# Reading a helix-and-loop site: study problems on a decarboxylase minibinder

An aspartate in a loop, just ahead of a helix lined with small and oily residues, is the most distinctive feature of this site. It belongs to S-adenosylmethionine decarboxylase proenzyme from an Actinomycetes bacterium, and the sequence shown may be only one domain of it. The binder is a 79-residue minibinder. Structures and binding outcomes here are all computer estimates from predicted interfaces; none has been measured.

Target sequence: MSPLAMPRLGRHVVADVDSCTHELLDDAAGLELLLREAARVAGATLLSAHHHRFEPFGASAMCVLSESHISIHTWPELGAATLDAYTCGDHADPRRAIDHVLRVLEPGGVRLVELARGGDSLESRPIPWPSSARA

Starting binder sequence: GMSREEAREEVKEIVKSGLIKIVKKEDGTTEAKSDKYTLKLFPVDDDDSPDSRYIVKLTGKGVAVFLLFKRKDLSPVLN

Predicted complex (target, then binder):
Amino acid sequence: MSPLAMPRLGRHVVADVDSCTHELLDDAAGLELLLREAARVAGATLLSAHHHRFEPFGASAMCVLSESHISIHTWPELGAATLDAYTCGDHADPRRAIDHVLRVLEPGGVRLVELARGGDSLESRPIPWPSSARA
Amino acid sequence: GMSREEAREEVKEIVKSGLIKIVKKEDGTTEAKSDKYTLKLFPVDDDDSPDSRYIVKLTGKGVAVFLLFKRKDLSPVLN
């Protein structure tokens, strides 16, 4: 323990999405592939990647990184998924990983929050998605 | 349904077809359509090298999968 306070340990971006295509959320191997590429986009170092397909629907996929992880869990029957990317250190950018996944999934609805991990309190900041656009 | 290997072959056939519609979108994605399927191509890398990678989303006729391709294997659609 440091002498005075817990240092900040990392950035954690979490997203809840809805209105996704059922078949895309049930493609467990494809979701793992998507996360592997998101890790590269984030500048992270991939150690291993995994997926699991649930019956009758649903998938989980996860990448273990030197910097921590990226994961997705899906409910195809609801068109819904939860994603998170956590990286420690300063050179990997978990926001880029999540942005990449969201761009490819094209969800109809997104709620996005960044958490500052470590320190003396758990701090969060909502992130807009997409940026406000005027036609 | 369609296996991942079958989906990869379908993408290769669509890319080789001279009868597909190609549209480049303002967000940098490319869309290619056949009578049965739509491909959306999402660049992953920052460069245009032959080995740069794309996520290919194949949809249509009850199929929706993500595949990984190199630019060189998508040339007709991207060039």

That aspartate is the target's D27. Nearby are the target's oily L24, A29, G30, L33 and L34, its acids E23, E37 and E106, and its bases R40, R96 and R103. The starting binder meets them with R4 on its first helix and with strands 3, 4 and 5. Each design below changes the incumbent, the best design so far.

## R to K at position 4, R to V at position 53

Problem: Binder R4, on helix 1, forms a salt bridge with the target's D27 and rests on A29. Binder R53, on strand 4, pairs with the target's E37 while lying close to the like-charged R40. What happens when R4 becomes lysine and R53 becomes valine?

Solution: The pair is predicted to be harmful, and the incumbent stays. The model gives no reliable placement, so new contacts cannot be read. Lysine keeps the positive charge at 4, but valine cannot pair with E37, which may be part of the cost.

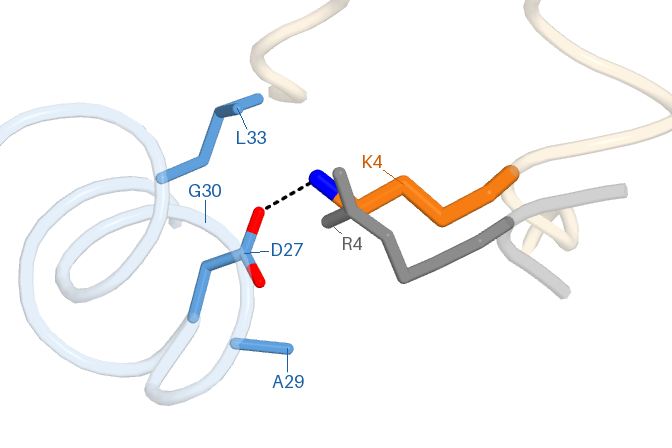
Close-up of R to K at position 4, with the old side chain in gray, the new one in orange and the target's D27, A29, G30 and L33 in blue. Each close-up shows one of several predicted models, with close polar atoms joined by dashes; only those that persist from model to model count as bonds in the text.

## R to E at position 4, A to V at position 64

Problem: R4 still pairs with the target's D27. Binder A64, on strand 5, sits against the target's E23 and L24. How does the design fare with glutamate at 4 and valine at 64?

Solution: This design is computed to be unfavorable, and neither mutation is kept. No trustworthy pose emerges. A likely reason is charge: glutamate would face D27 with a matching negative charge. The valine's share is unknown.

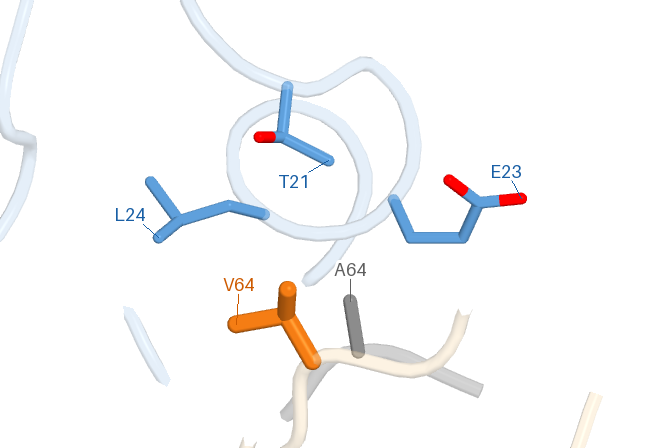
Close-up of A to V at position 64, with the target's T21, E23 and L24.

## S to K at position 17, T to P at position 38, L to M at position 58

Problem: None of these binder residues has a steady contact with the target. S17 is in a loop, T38 on strand 3 and L58 on strand 4. Does changing them to lysine, proline and methionine matter?

Solution: It does, by this estimate: the trio is predicted to be harmful, and the incumbent is unchanged. The binder's placement becomes uncertain. Contacts don't explain the result, though proline often disturbs a strand and may do so here.

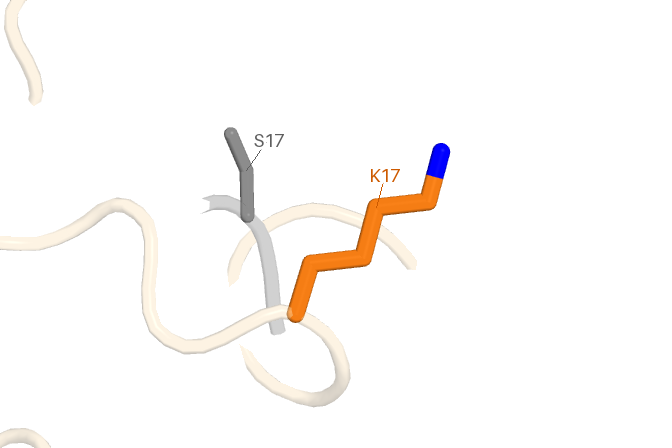
Close-up of S to K at position 17, where no target residue is close enough to be drawn.

## R to Y at position 4, V to P at position 65

Problem: R4 holds the target's D27 and touches A29, while binder V65, on strand 5, also lies against D27. What follows if they become tyrosine and proline?

Solution: Together they are computed to be unfavorable, so both are dropped. The new contacts cannot be modelled with confidence. Tyrosine is large and aromatic but lacks arginine's positive charge, a plausible loss beside D27; proline in a strand may add to it.

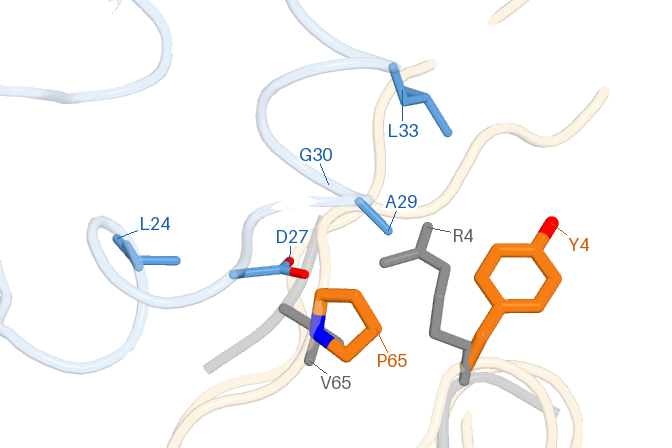
Close-up of R to Y at position 4 and V to P at position 65, laid onto the earlier design's pose, with the target's L24, D27, A29, G30 and L33.

## K to N at position 40, F to Q at position 42, R to H at position 53

Problem: On strand 3, binder K40 pairs with the target's E106, and F42 covers R103 and V104. On strand 4, R53 pairs with E37. Can asparagine, glutamine and histidine take over?

Solution: Not according to the model, which predicts the set to be harmful. The incumbent stands, and the variant has no dependable pose. The likely theme is lost character: asparagine has no charge for E106, and glutamine is not oily like phenylalanine. Which change matters most cannot be told.

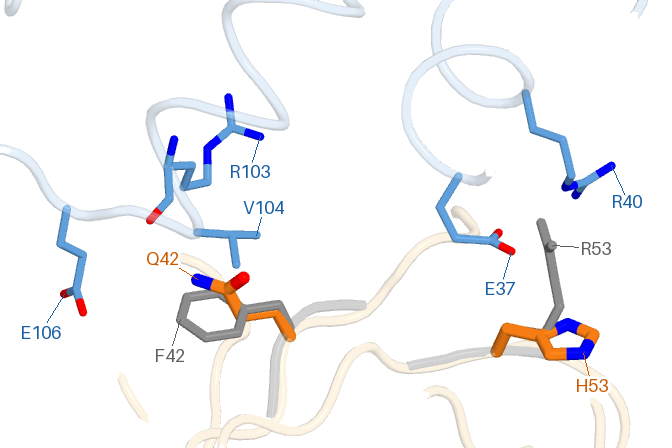
Close-up of F to Q at position 42 and R to H at position 53, laid onto the earlier design's pose, with the target's E37, R40, R103, V104 and E106.

## I to E at position 55, K to E at position 57

Problem: Binder I55 and K57 are neighbors on strand 4. I55 lies against the target's E37. K57 rests on L24, pairs with E106 and hydrogen-bonds to the backbone of V104. What do two glutamates do here?

Solution: The double mutation is computed to be unfavorable and is not carried forward. Its placement is unclear. The probable reason is repulsion, since new negative charges would come near the target's own acids, E37 and E106.

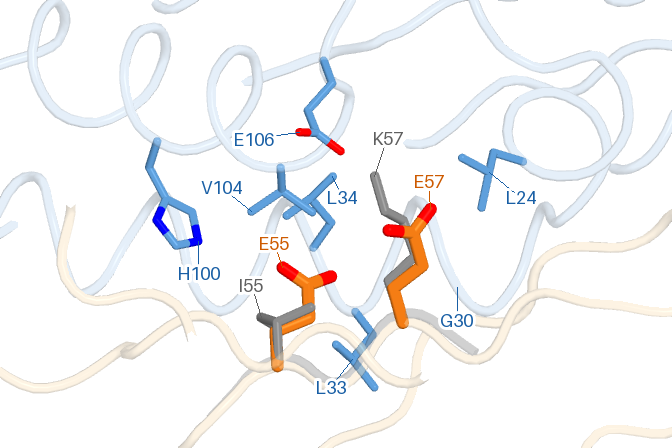
Close-up of I to E at position 55 and K to E at position 57, laid onto the earlier design's pose, with the target's L24, G30, L33, L34, H100, V104 and E106.

## F to M at position 42, P to V at position 43

Problem: F42 covers the target's R103 and V104. Its strand 3 neighbor P43 only grazes H100. Are methionine and valine adequate substitutes?

Solution: They are predicted to be harmful as a pair, leaving the incumbent in place. No firm pose is available to show why. Methionine is oily but lacks an aromatic ring, which may matter against R103 and V104; the effect of valine at 43 is not separated.

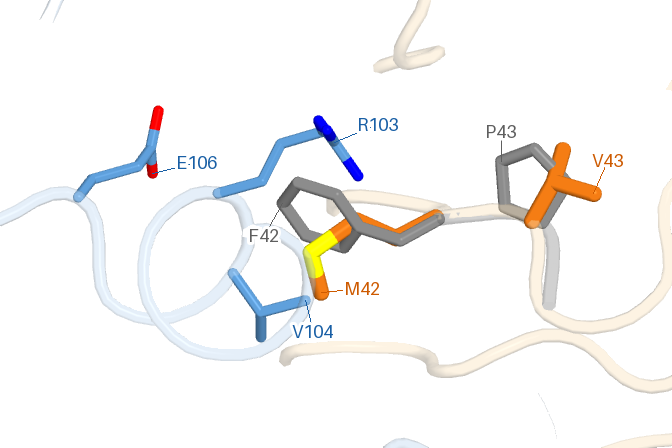
Close-up of F to M at position 42 and P to V at position 43, laid onto the earlier design's pose, with the target's R103, V104 and E106.

## T to K at position 59, F to L at position 66

Problem: Binder T59, on strand 4, has no steady target contact. F66, on strand 5, covers the target's L24, G30, V104 and L105, and its backbone hydrogen-bonds to D27. What if they become lysine and leucine?

Solution: This design is predicted to be very helpful, a large gain, and becomes the incumbent with both mutations. K59 now touches and hydrogen-bonds to the target's T21. L66 keeps the backbone bond to D27 and meets L24, G30, L34 and V104, while I55 also reaches V104. The new polar contact and a smaller oily side chain may both help, but the credit is shared.

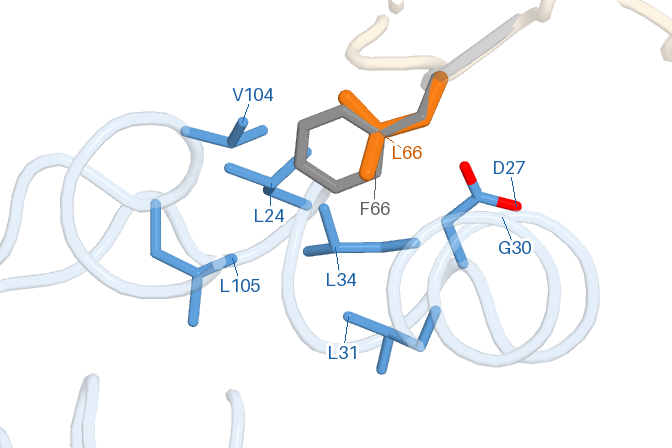
Close-up of F to L at position 66, with the target's L24, D27, G30, L31, L34, V104 and L105.

## V to R at position 44, K to R at position 57

Problem: Binder V44, in a loop, lies against the target's E37. K57 still serves L24, V104 and E106. How does arginine fare at both positions?

Solution: The change is computed to be favorable, and both arginines join the incumbent. R57 retains all of K57's contacts. R44, however, lies against the target's like-charged R40, and R53 loses its salt bridge with E37. The contacts don't clearly explain the gain, though R57 at least keeps the positive charge that suits E106.

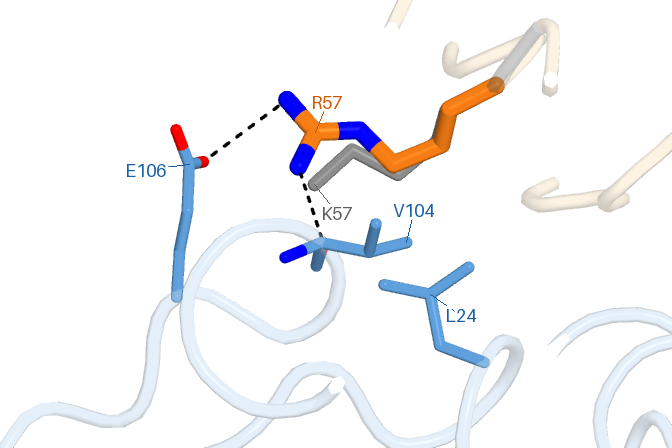
Close-up of K to R at position 57, with the target's L24, V104 and E106.

## R to I at position 4, L to I at position 66

Problem: R4 pairs with the target's D27 and touches A29. L66 covers L24, G30, L34 and V104. Does isoleucine work in both places?

Solution: The design is predicted to be strongly harmful, and the incumbent remains. I66 keeps its predecessor's contacts, including the backbone hydrogen bond to D27, but I4 has no steady target contact. Losing the charge that answers D27 is the likelier cause, though the two mutations are not tested apart.

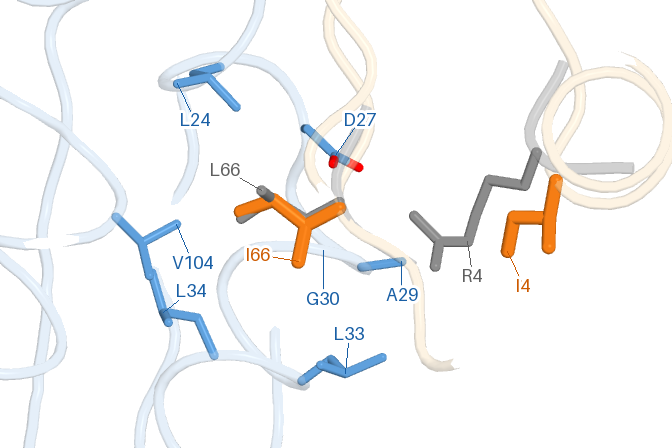
Close-up of L to I at position 66 and R to I at position 4, with the target's L24, D27, A29, G30, L33, L34 and V104.

## I to V at position 55, L to F at position 66

Problem: I55 now touches the target's L33 and E37, and L66 fills the oily patch around L24 and L34. What if 55 is trimmed to valine and 66 returns to phenylalanine?

Solution: The combination is computed to be highly unfavorable, so neither mutation is adopted. The pose is too uncertain to yield contacts. Phenylalanine's larger ring may suit the present surroundings poorly, but this design alone cannot separate it from the valine.

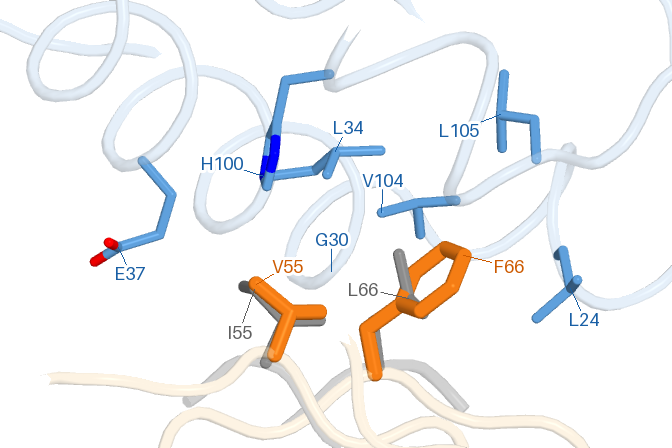
Close-up of L to F at position 66 and I to V at position 55, with the target's L24, G30, L34, E37, H100, V104 and L105.

## R to L at position 4, L to I at position 67

Problem: R4 keeps its salt bridge with the target's D27. Binder L67, on strand 5, makes only slight contact with L33. What do leucine at 4 and isoleucine at 67 do?

Solution: A large loss is predicted: the pair is strongly harmful and is set aside. I67 keeps the same slight contact with L33, while L4 has no steady contact. This again points toward the missing positive charge at 4, without proving it.

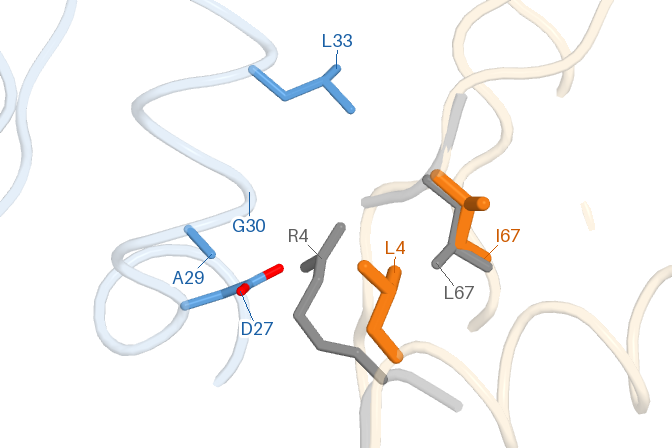
Close-up of R to L at position 4 and L to I at position 67, with the target's D27, A29, G30 and L33.

## R to V at position 44, R to V at position 57, K to I at position 59

Problem: R44 crowds the target's R40, R57 pairs with E106 and bonds to the backbone of V104, and K59 holds T21. What happens when all three become oily?

Solution: The set is predicted to be harmful, and the incumbent holds. V44 returns to E37, and R53 regains its salt bridge there. But V57 only brushes L24 and V104, and I59 has no steady contact. The lost polar and charged contacts at 57 and 59 probably outweigh the repairs.

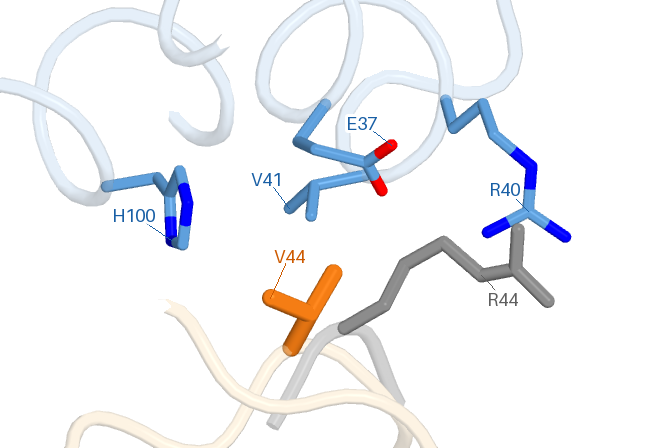
Close-up of R to V at position 44, with the target's E37, R40, V41 and H100.

## K to T at position 59, L to P at position 66

Problem: K59 bonds to the target's T21, and L66 combines oily contacts with a backbone hydrogen bond to D27. Can threonine and proline replace them?

Solution: The model finds this design highly unfavorable, and the incumbent is kept. It offers no secure view of the new contacts. Proline is rigid and poorly suited to a strand, a likely problem at 66, though threonine's loss of charge may contribute.

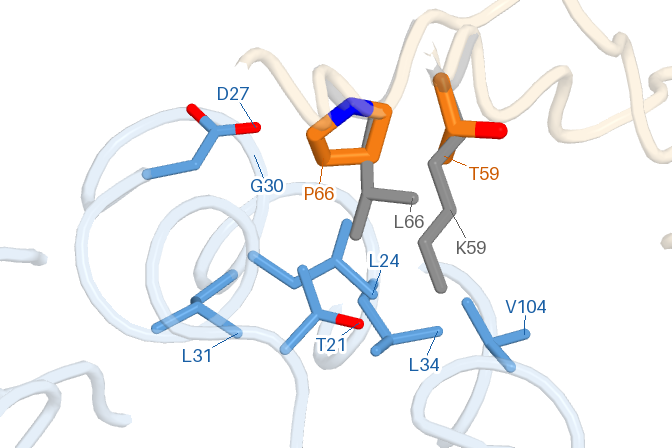
Close-up of L to P at position 66 and K to T at position 59, laid onto the earlier design's pose, with the target's T21, L24, D27, G30, L31, L34 and V104.

## R to W at position 4, F to V at position 42

Problem: R4 pairs with the target's D27, and F42 covers R103 and V104. What if the first becomes tryptophan and the second valine?

Solution: Strongly harmful is the prediction, so both mutations are discarded. The binder's position is not resolved with confidence. Tryptophan brings bulk but no charge for D27, and valine is much smaller than phenylalanine; either could be responsible.

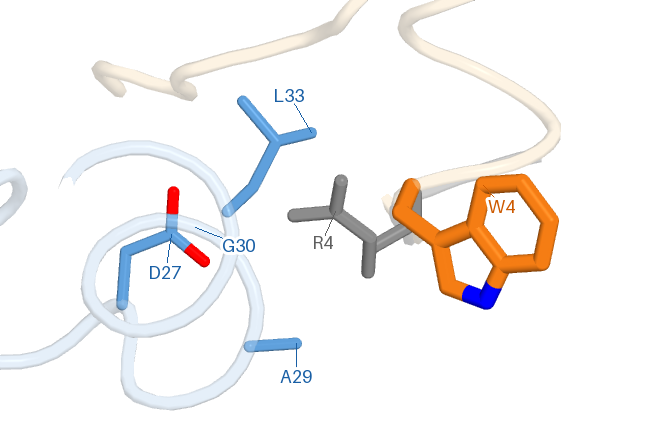
Close-up of R to W at position 4, laid onto the earlier design's pose, with the target's D27, A29, G30 and L33.

## R to A at position 44, A to K at position 64, L to A at position 68

Problem: R44 lies against the target's R40, A64 against E23 and L24, and L68, on strand 5, against L33 and E37. How do alanine, lysine and alanine perform?

Solution: They are computed to be very unfavorable together, and the incumbent is unchanged. No reliable contacts can be listed. Lysine might seem to suit E23, yet the set still fares badly. Lost oily bulk at 68 is one possible reason, but the three effects are not separated.

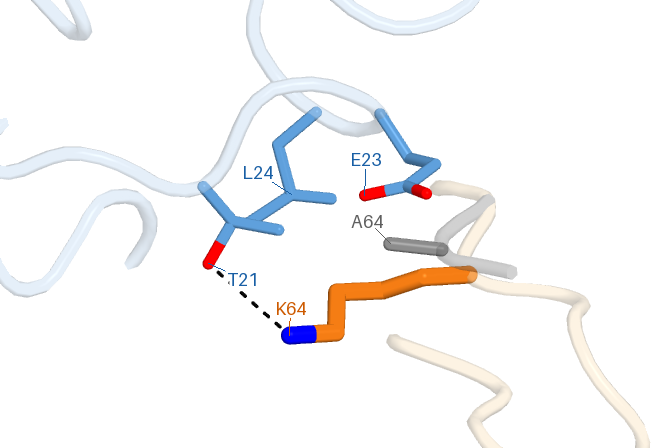
Close-up of A to K at position 64, with the target's T21, E23 and L24.

## R to V at position 44, I to V at position 55, V to R at position 65

Problem: R44 is close to the target's like-charged R40, I55 touches L33 and E37, and V65 has only light contact with L24 and D27. What do valine, valine and arginine offer?

Solution: This trio is predicted to be helpful, and all three mutations enter the incumbent. V44 meets E37 and R40, V55 meets L34, E37 and V104, and R65 just grazes D27. Elsewhere, binder D45 pairs with R40, D46 with R96 and R53 with E37. Removing the positive charge at 44 may ease matters near R40, though the gain belongs to the set.

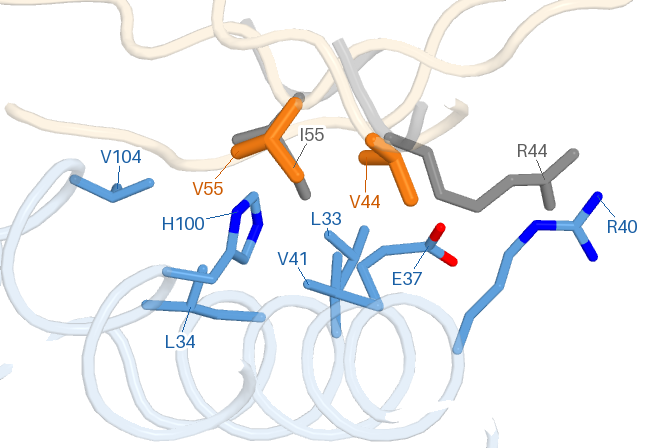
Close-up of I to V at position 55 and R to V at position 44, with the target's L33, L34, E37, R40, V41, H100 and V104.

## K to R at position 24, V to T at position 63

Problem: Binder K24, on strand 1, has no steady target contact, and V63, on strand 5, only skims the target's E23. Do arginine and threonine change the picture?

Solution: The pair is predicted to be harmless, with an outcome about the same as before; neither mutation is carried forward. R24 still has no steady contact, and T63 still only skims E23. With the interface essentially untouched, little change is unsurprising.

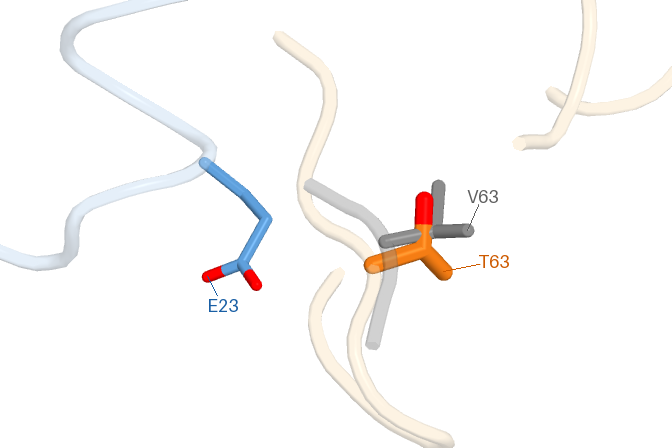
Close-up of V to T at position 63, with the target's E23.

## The overall best design

The best design is the incumbent from the set with valine at 44 and 55 and arginine at 65. It differs from the start by I to V at 55, K to R at 57, T to K at 59, V to R at 65 and F to L at 66; position 44 is valine again. Overall, it is predicted to be far more favorable than the start.

Final binder sequence: GMSREEAREEVKEIVKSGLIKIVKKEDGTTEAKSDKYTLKLFPVDDDDSPDSRYVVRLKGKGVARLLLFKRKDLSPVLN

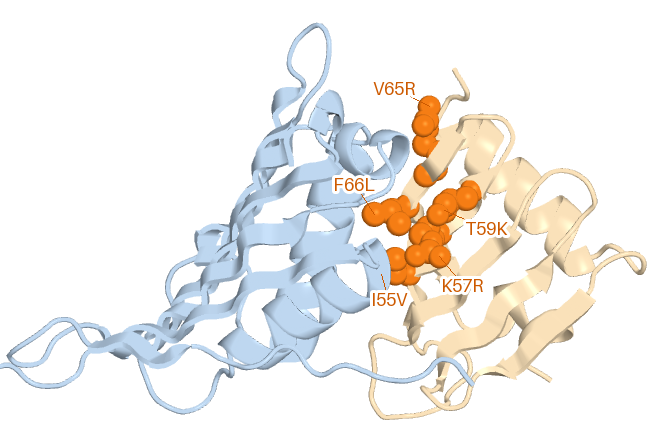
The whole final complex, with the target in pale blue, the binder in pale orange and the side chains that differ from the start as orange spheres.

## What this target wants from a binder

The predictions favor a positive charge at binder position 4, facing the target's D27, and arginine is the safest choice. Acidic, oily and aromatic replacements all sit in unfavorable designs. So does lysine, but it came with the loss of R53, so its own effect is unclear.

On strand 4, a long, positively charged residue at 57 suits E106 and the V104 backbone, and arginine or lysine can make those contacts. Lysine at 59 reaches T21, while R53 answers E37. Valine works at 55 within a helpful set; glutamate there belongs to a harmful one.

On strand 5, the predictions lean toward leucine at 66, small alanine at 64 and oily leucine at 68. On strand 3, they favor keeping F42 over R103 and V104, and K40 opposite E106. These preferences rest largely on combined mutations. Position 44 is less settled: both valine and arginine appear in favorable designs, but valine avoids placing like charge beside R40.

What to avoid, by these predictions, is negative charge facing D27, E37 or E106, loss of the positive charge at 4, and proline within the binder's strands, which appears only in unfavorable sets at 38, 65 and 66.